Reshaping a minibinder against a DUF4440 domain-containing protein

The surface that the binder covers on its target, a DUF4440 domain-containing protein, is made of strands, loops and a short stretch of helix, and mixes aromatic, polar and charged side chains. The binder has 66 residues and meets it with two helices and an N-terminal loop. All structures and outcomes here are computed predictions, not measurements.

Target sequence: METDNDKLQVLEVTRQLTLLLMIYKNVVEMNKILDPSFTLTHITGYVQSKEEWFSDIESERMKYYSCTEIKASVKIDGDKAIFVGQNLLDAQIWGTRNNWRLQQTMHLEKRNGKWIILKSVATTF

Starting binder: MEKNYLTKEPIKETAKHLFEAAKEGDEKKVEAISKLLEMYMSEEFKELVKENIKKGYEILEKAKNQ

Folding the sequences together gives this model.
């Protein structure tokens, strides 16, 4: 069914971001799946622009070592989607290295047959 | 979130980021990084954490007055 295919596509793009591109610092490929006005909300509540986030990744002020997916779910509503993932993320964030237990809520929109990530909000689980 | 840090080096590194944000006058970022520093709050490191947070806010106030 189309909705099931959409769920798989959303899972693919969100997992590509968290399980691959962030770890390998591939901001070029990340930019292709993130909205021009994408924002990241950290567990501290700090809202970071895409450009600031990419700068922090390239400088290794934010460095991602590994990510283990515990749980993932997707809800599709037409051309919009909400992804919720619970991950164990080994990362250094502004000098603080930890095994972060992060729930990432991502909002997506389908554009020209492709799912684009609009924002990601991190909380703890 | 559980903290498992054996040395003071992560505190010093995170404090550098706090001071950089403070020099830029970025109050929201200073608050966010201060929350990360508070994760190191323990009997062993609490005074170091408190001093670095205090210094960060002092730098922030100086930046806002220039």
């Amino acid at each position: 069914m189309e909705t099931d295919n959409d769920k798989l596509q959303v899972l693919e793009v969100t997992r590509q971001l968290t399980l691959l591109l962030m770890i390998y610092k591939n901001v070029v490929e990340m930019n292709k799946i993130l909205d021009p006005s994408f924002t990241l909300t950290h567990i501290t509540g700090y809202v970071q622009s895409k450009e600031e986030w990419f700068s922090d990744i390239e400088s290794e002020r934010m460095k991602y070592y590994s990510c283990t997916e515990i749980k993932a779910s997707v809800k599709i509503d037409g051309d919009k989607a909400i992804f919720v993932g619970q991950n164990l993320l080994d990362a250094q964030i502004w000098g603080t290295r930890n095994n972060w237990r992060l729930q990432q809520t991502m909002h997506l929109e389908k554009r020209n047959g492709k799912w684009i990530i609009l924002k990601s909000v991190a909380t703890t689980f | 979130m559980e903290k498992n840090y054996l040395t003071k080096e992560p505190i010093k590194e995170t404090a550098k980021h706090l001071f950089e944000a403070a020099k830029e006058g970025d109050e929201k970022k200073v608050e966010a990084i201060s929350k990360l520093l508070e994760m190191y709050m323990s009997e062993e490191f609490k005074e170091l954490v408190k001093e670095n947070i205090k210094k960060g806010y002092e730098i922030l106030e100086k930046a806002k007055n220039q």

Each round makes substitutions in the best binder so far, called the incumbent.

Round 1 changes K to T at position 35 and L to N at position 36. What this does to predicted binding is weaken it greatly. Binder K35 hydrogen bonds to the backbone of target T44, and L36 rests against target T44, W94 and W100. The variant cannot be placed reliably, perhaps because polar asparagine suits the tryptophans poorly or the lysine's bond is missed.

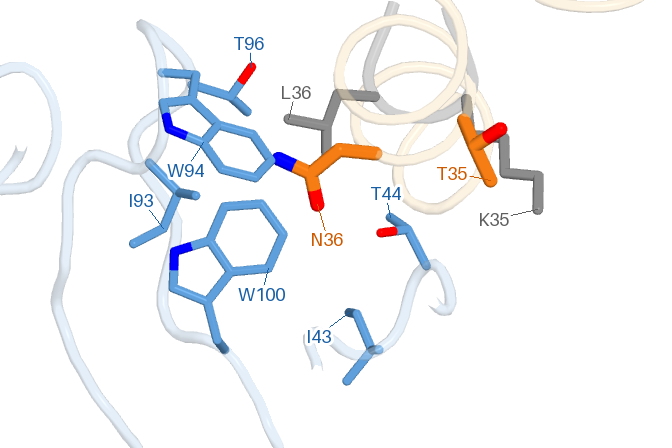
K to T at position 35 and L to N at position 36 near target T44, W94 and W100, with old side chains gray, new ones orange and target residues blue. These views use one predicted model apiece and draw its polar contacts as dashes; some don't hold up in repeat predictions, and the text doesn't count them.

Round 2 changes Y to R at position 5 and A to M at position 32. With both introduced, the predicted verdict for binding is impairment. Binder Y5 has no steady partner, whereas A32 lies against target T44 and Y46. The variant's placement is uncertain, but methionine may be too long for that space.

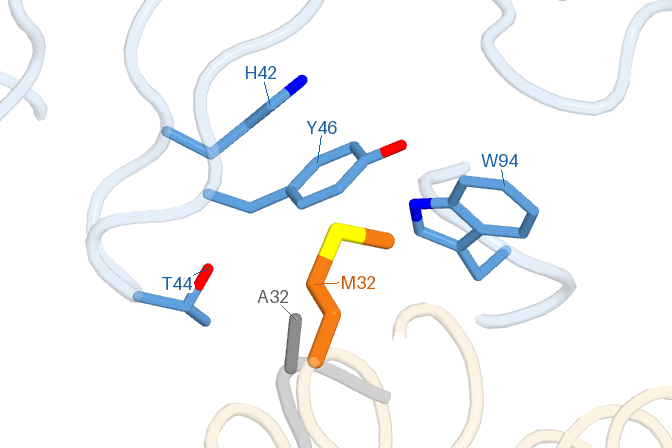
A to M at position 32, near target T44, Y46 and W94.

Round 3 changes P to D at position 10. The variant's predicted affinity rises far above the incumbent's. Proline only grazes target G95, and aspartate grazes G95, T96 and R97. The gains lie in the binder's loop, where E2 meets target R101 and K3 contacts target N98 and hydrogen bonds to the R97 backbone. Replacing a rigid proline in helix 1 may let that loop settle. This variant becomes the incumbent.

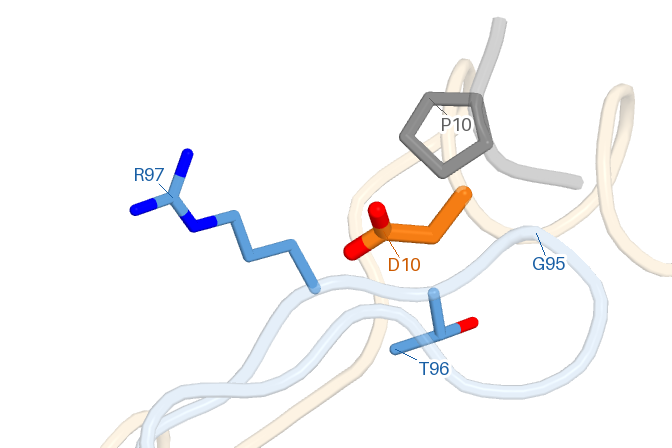
P to D at position 10, near target G95, T96 and R97.

Round 4 changes E to N at position 2 and K to R at position 29. Together they strengthen predicted binding. Binder position 2 gives up its salt bridge to target R101. Position 29 loses packing against target Y46 and W94 but keeps salt bridges to E52 and D56. Arginine's broad charged group may suit this acidic pair, though the contacts do not explain the gain. Both substitutions are kept.

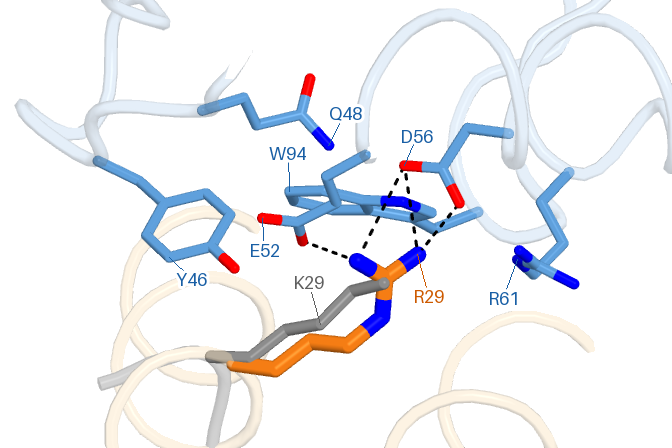
K to R at position 29, near target E52, D56 and R61.

Round 5 changes T to H at position 14 and K to L at position 35. The computed verdict is severe impairment, with no dependable binding arrangement. Binder T14 hydrogen bonds to target T96 and the W94 backbone, and K35 to the backbone of target T44. Leucine's side chain cannot make such bonds, and histidine may not fit where threonine does.

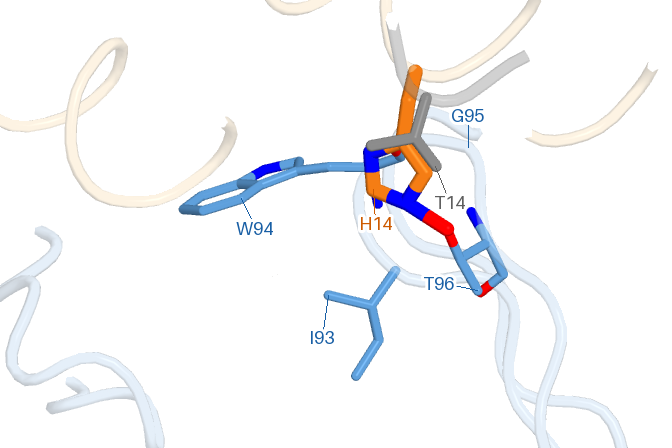
T to H at position 14, near target W94, G95 and T96.

Round 6 changes L to M at position 6 and L to F at position 36. Modelled affinity climbs above the incumbent's. Binder position 6 still touches target T96, while F36 adds target I93 and W94 to the leucine's T44 and W100. The ring plausibly fills this hydrophobic patch better, although binder K3 also regains contacts lost in round 4. Both substitutions carry forward.

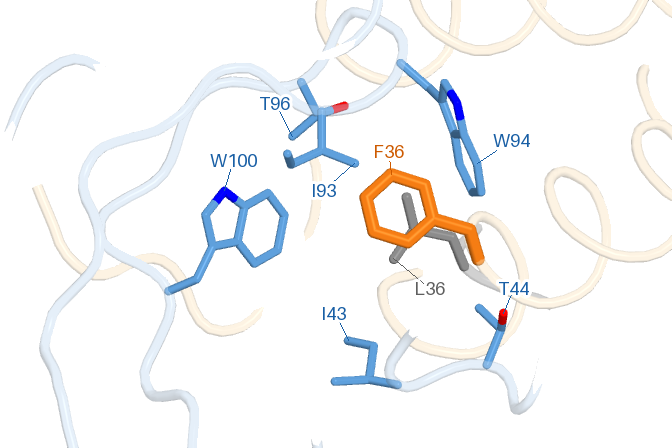
L to F at position 36, near target T44, I93, W94 and W100.

Round 7 changes K to M at position 28 and R to H at position 29. The effect is to weaken predicted binding sharply, leaving the binder's position unresolved. Binder K28 only brushes target Y46, but R29 pairs with target E52 and D56. Histidine, shorter and mostly neutral, is unlikely to sustain those salt bridges.

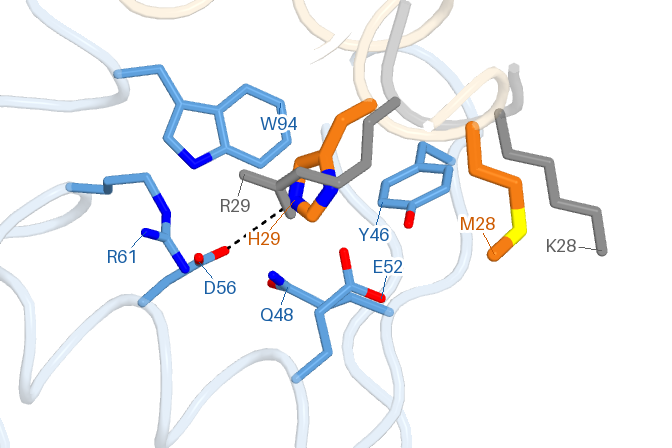
K to M at position 28 and R to H at position 29, near target Y46, E52 and D56.

Round 8 changes A to S at position 32 and Y to V at position 40. The predicted verdict is a large impairment. In the incumbent, A32 nestles against target Y46 and W94, and Y40 against target I43 and W100. No reliable complex emerges; serine's polarity, valine's shorter reach or both could be responsible.

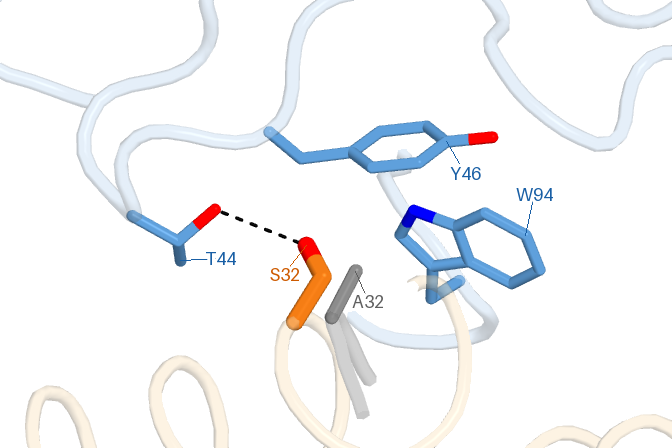
A to S at position 32, near target T44, Y46 and W94.

Round 9 changes T to I at position 14 and A to Q at position 32. Expected affinity sinks far below the incumbent's, and the docking is uncertain. Isoleucine lacks the hydroxyl with which binder T14 can bond to target W94 and T96, while glutamine may crowd target Y46 and W94.

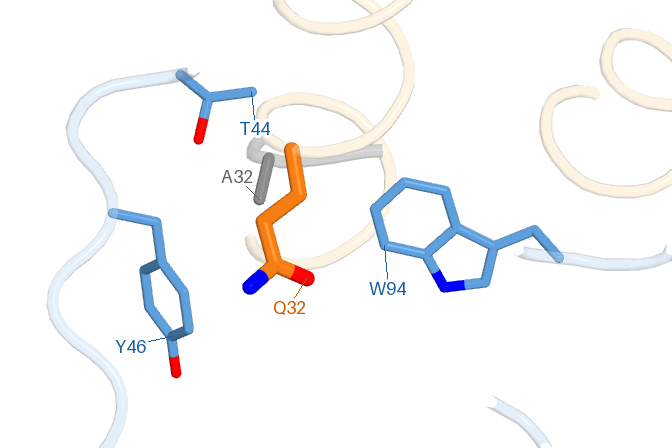
A to Q at position 32, near target T44, Y46 and W94.

Round 10 changes D to N at position 10 and F to Q at position 36. The pair greatly weakens modelled binding. Binder position 10 still meets target T96. Binder Q36 keeps target W100 and hydrogen bonds to the I93 backbone, but loses packing against T44, I93 and W94. Binder K3 also lets go. The new bond apparently cannot repay these losses.

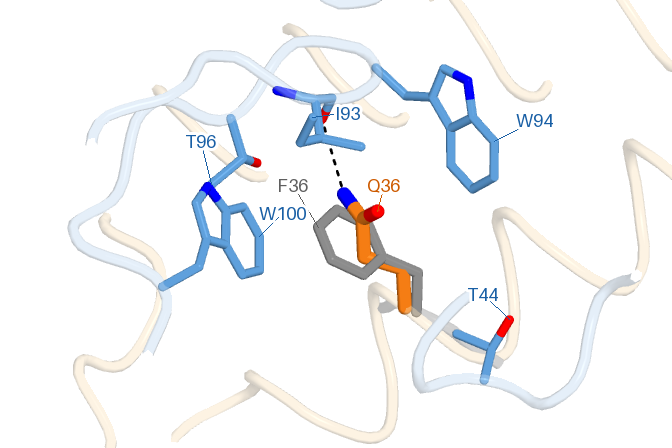
F to Q at position 36, near target I93, W94 and W100.

Round 11 changes Y to T at position 40. With this alone, the predicted verdict is severe impairment. Threonine still touches target W100 but no longer reaches I43, and binder K3 loses its hydrogen bonds. A large side chain spanning both target residues seems to matter here.

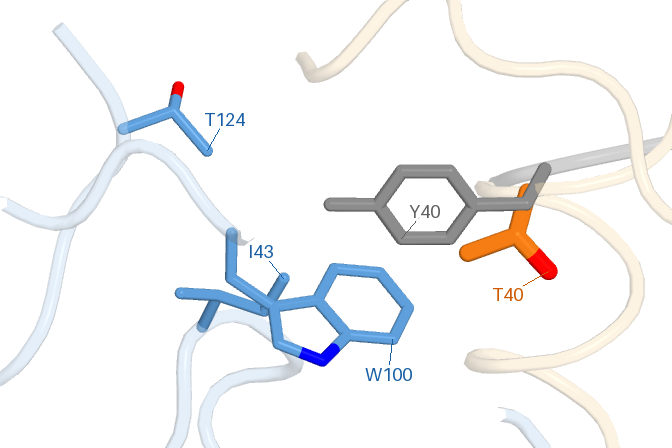
Y to T at position 40, near target I43, W100 and T124.

Round 12 changes E to D at position 13. Predicted affinity falls far below the incumbent's. Glutamate leans on target G95, whereas aspartate finds no lasting contact; the binder shifts and its K3 leaves target R97 and N98. Since the charge is unchanged, the likely cause is aspartate's shorter reach or its lower preference for helices.

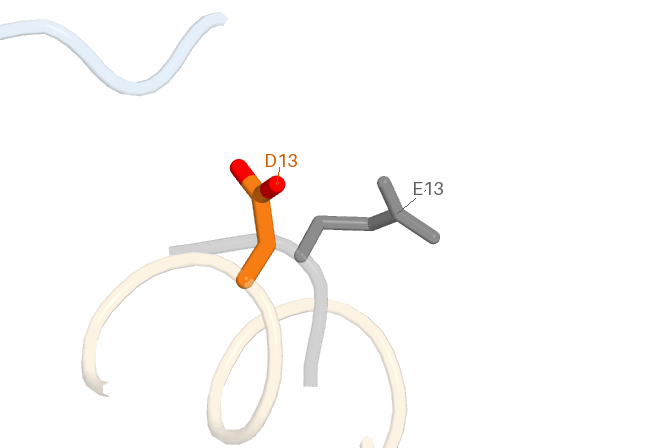
E to D at position 13, with the old binder laid onto the new pose and no target residue close enough to draw.

Round 13 changes I to V at position 33 and F to G at position 36. These weaken computed binding greatly, and no trustworthy placement is found. Binder I33 and F36 both press on target W94, so trimming one and removing the other's side chain probably hollows out the interface. Glycine may also loosen helix 2.

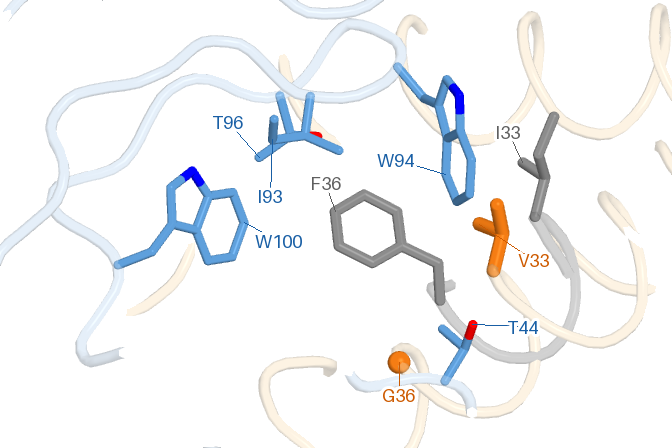
I to V at position 33 and F to G at position 36, laid onto the earlier design's pose near target W94 and W100.

Round 14 changes H to F at position 17 and I to A at position 33. The modelled verdict is heavy impairment, with an unsettled binding mode. Binder H17 lies against target R61 and W94 and hydrogen bonds to the G95 backbone. Phenylalanine cannot supply that bond, and alanine probably covers less of target W94 than isoleucine does.

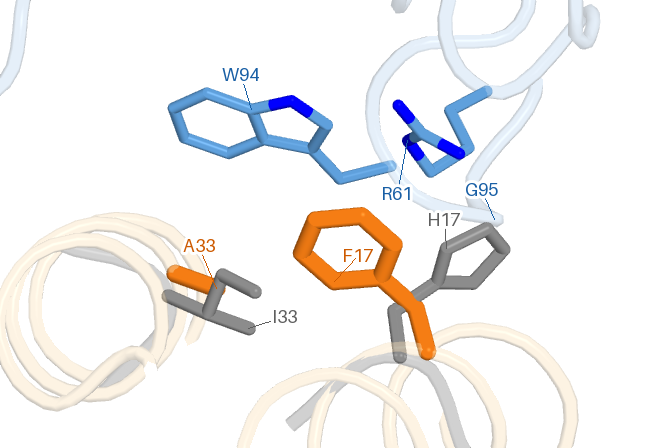
H to F at position 17 and I to A at position 33, near target R61, W94 and G95.

Round 15 changes D to P at position 10 and Y to R at position 40. Expected affinity drops far below the incumbent's. Proline still touches target T96, but binder K3 loses its contacts, mirroring round 3. Arginine meets target T96 in place of I43 and W100. Either substitution could account for the loss.

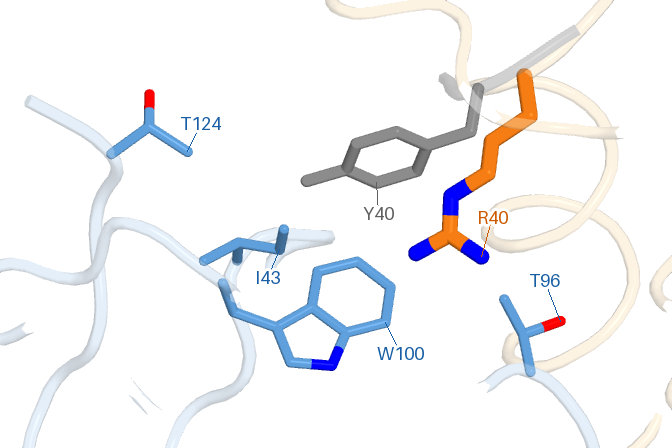
Y to R at position 40, near target I43, T96 and W100.

Round 16 changes H to K at position 17 and A to W at position 32. They weaken predicted binding severely, and the complex cannot be modelled with confidence. Lysine would bring a positive charge near target R61, while tryptophan probably overfills the space beside target Y46 and W94.

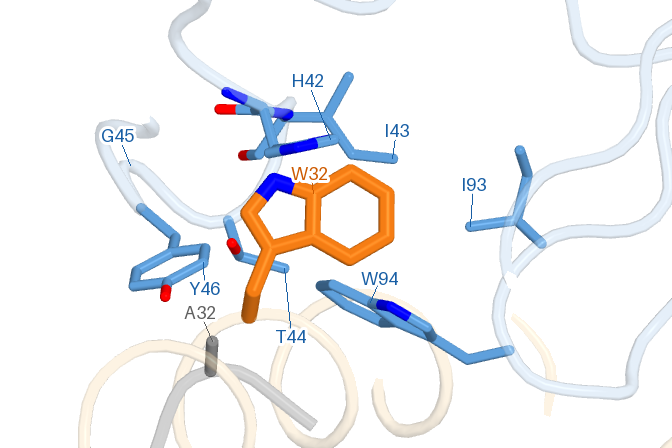
A to W at position 32, laid onto the earlier design's pose near target T44, Y46 and W94.

Round 17 changes D to N at position 10 and F to M at position 36. The predicted verdict is impairment. Binder N10 keeps target T96, M36 keeps target I93 and W94 but loses T44 and W100, and binder K3 detaches. The loss is milder than in round 10, which differs only in having glutamine at position 36, suggesting that this site prefers a nonpolar side chain.

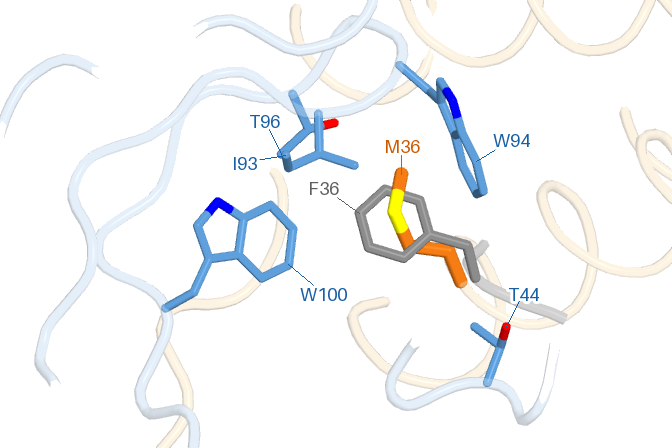
F to M at position 36, near target T44, I93, W94 and W100.

The best design is the incumbent from round 6, predicted to bind far better than the start, with a confidently modelled interface. It carries N2, M6, D10, R29 and F36.

Final binder: MNKNYMTKEDIKETAKHLFEAAKEGDEKRVEAISKFLEMYMSEEFKELVKENIKKGYEILEKAKNQ

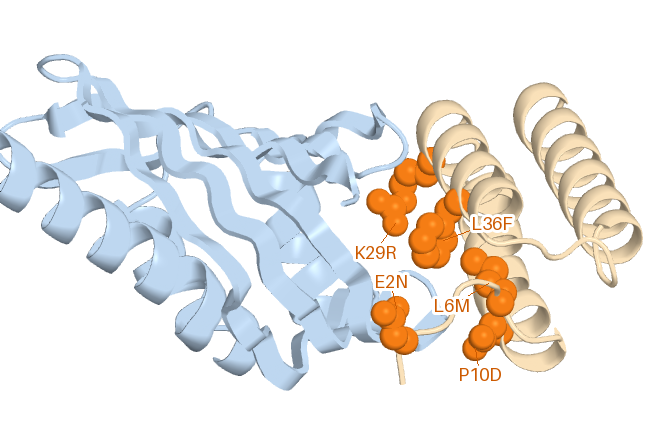
The whole final complex, target pale blue and binder pale orange, with side chains that differ from the start as orange spheres.

The predictions favor a binder whose helix 2 covers the target's hydrophobic patch around W94 and W100, with aromatic rings at positions 36 and 40, isoleucine at 33 and a small, nonpolar alanine at 32. They also favor a long positive side chain at 29, facing target E52 and D56, and lysine at 35 beside target T44. On helix 1 they favor aspartate over proline at 10, glutamate over aspartate at 13, and hydrogen-bonding threonine and histidine at 14 and 17 along target W94 to T96.

Only positions 10, 13 and 40 are changed alone, so the other preferences are inferred from paired substitutions. The predictions argue against bulk or polarity at 32, smaller or more polar replacements at 36 and 40, and giving up the charge at 29 or the hydrogen bonds at 14 and 17.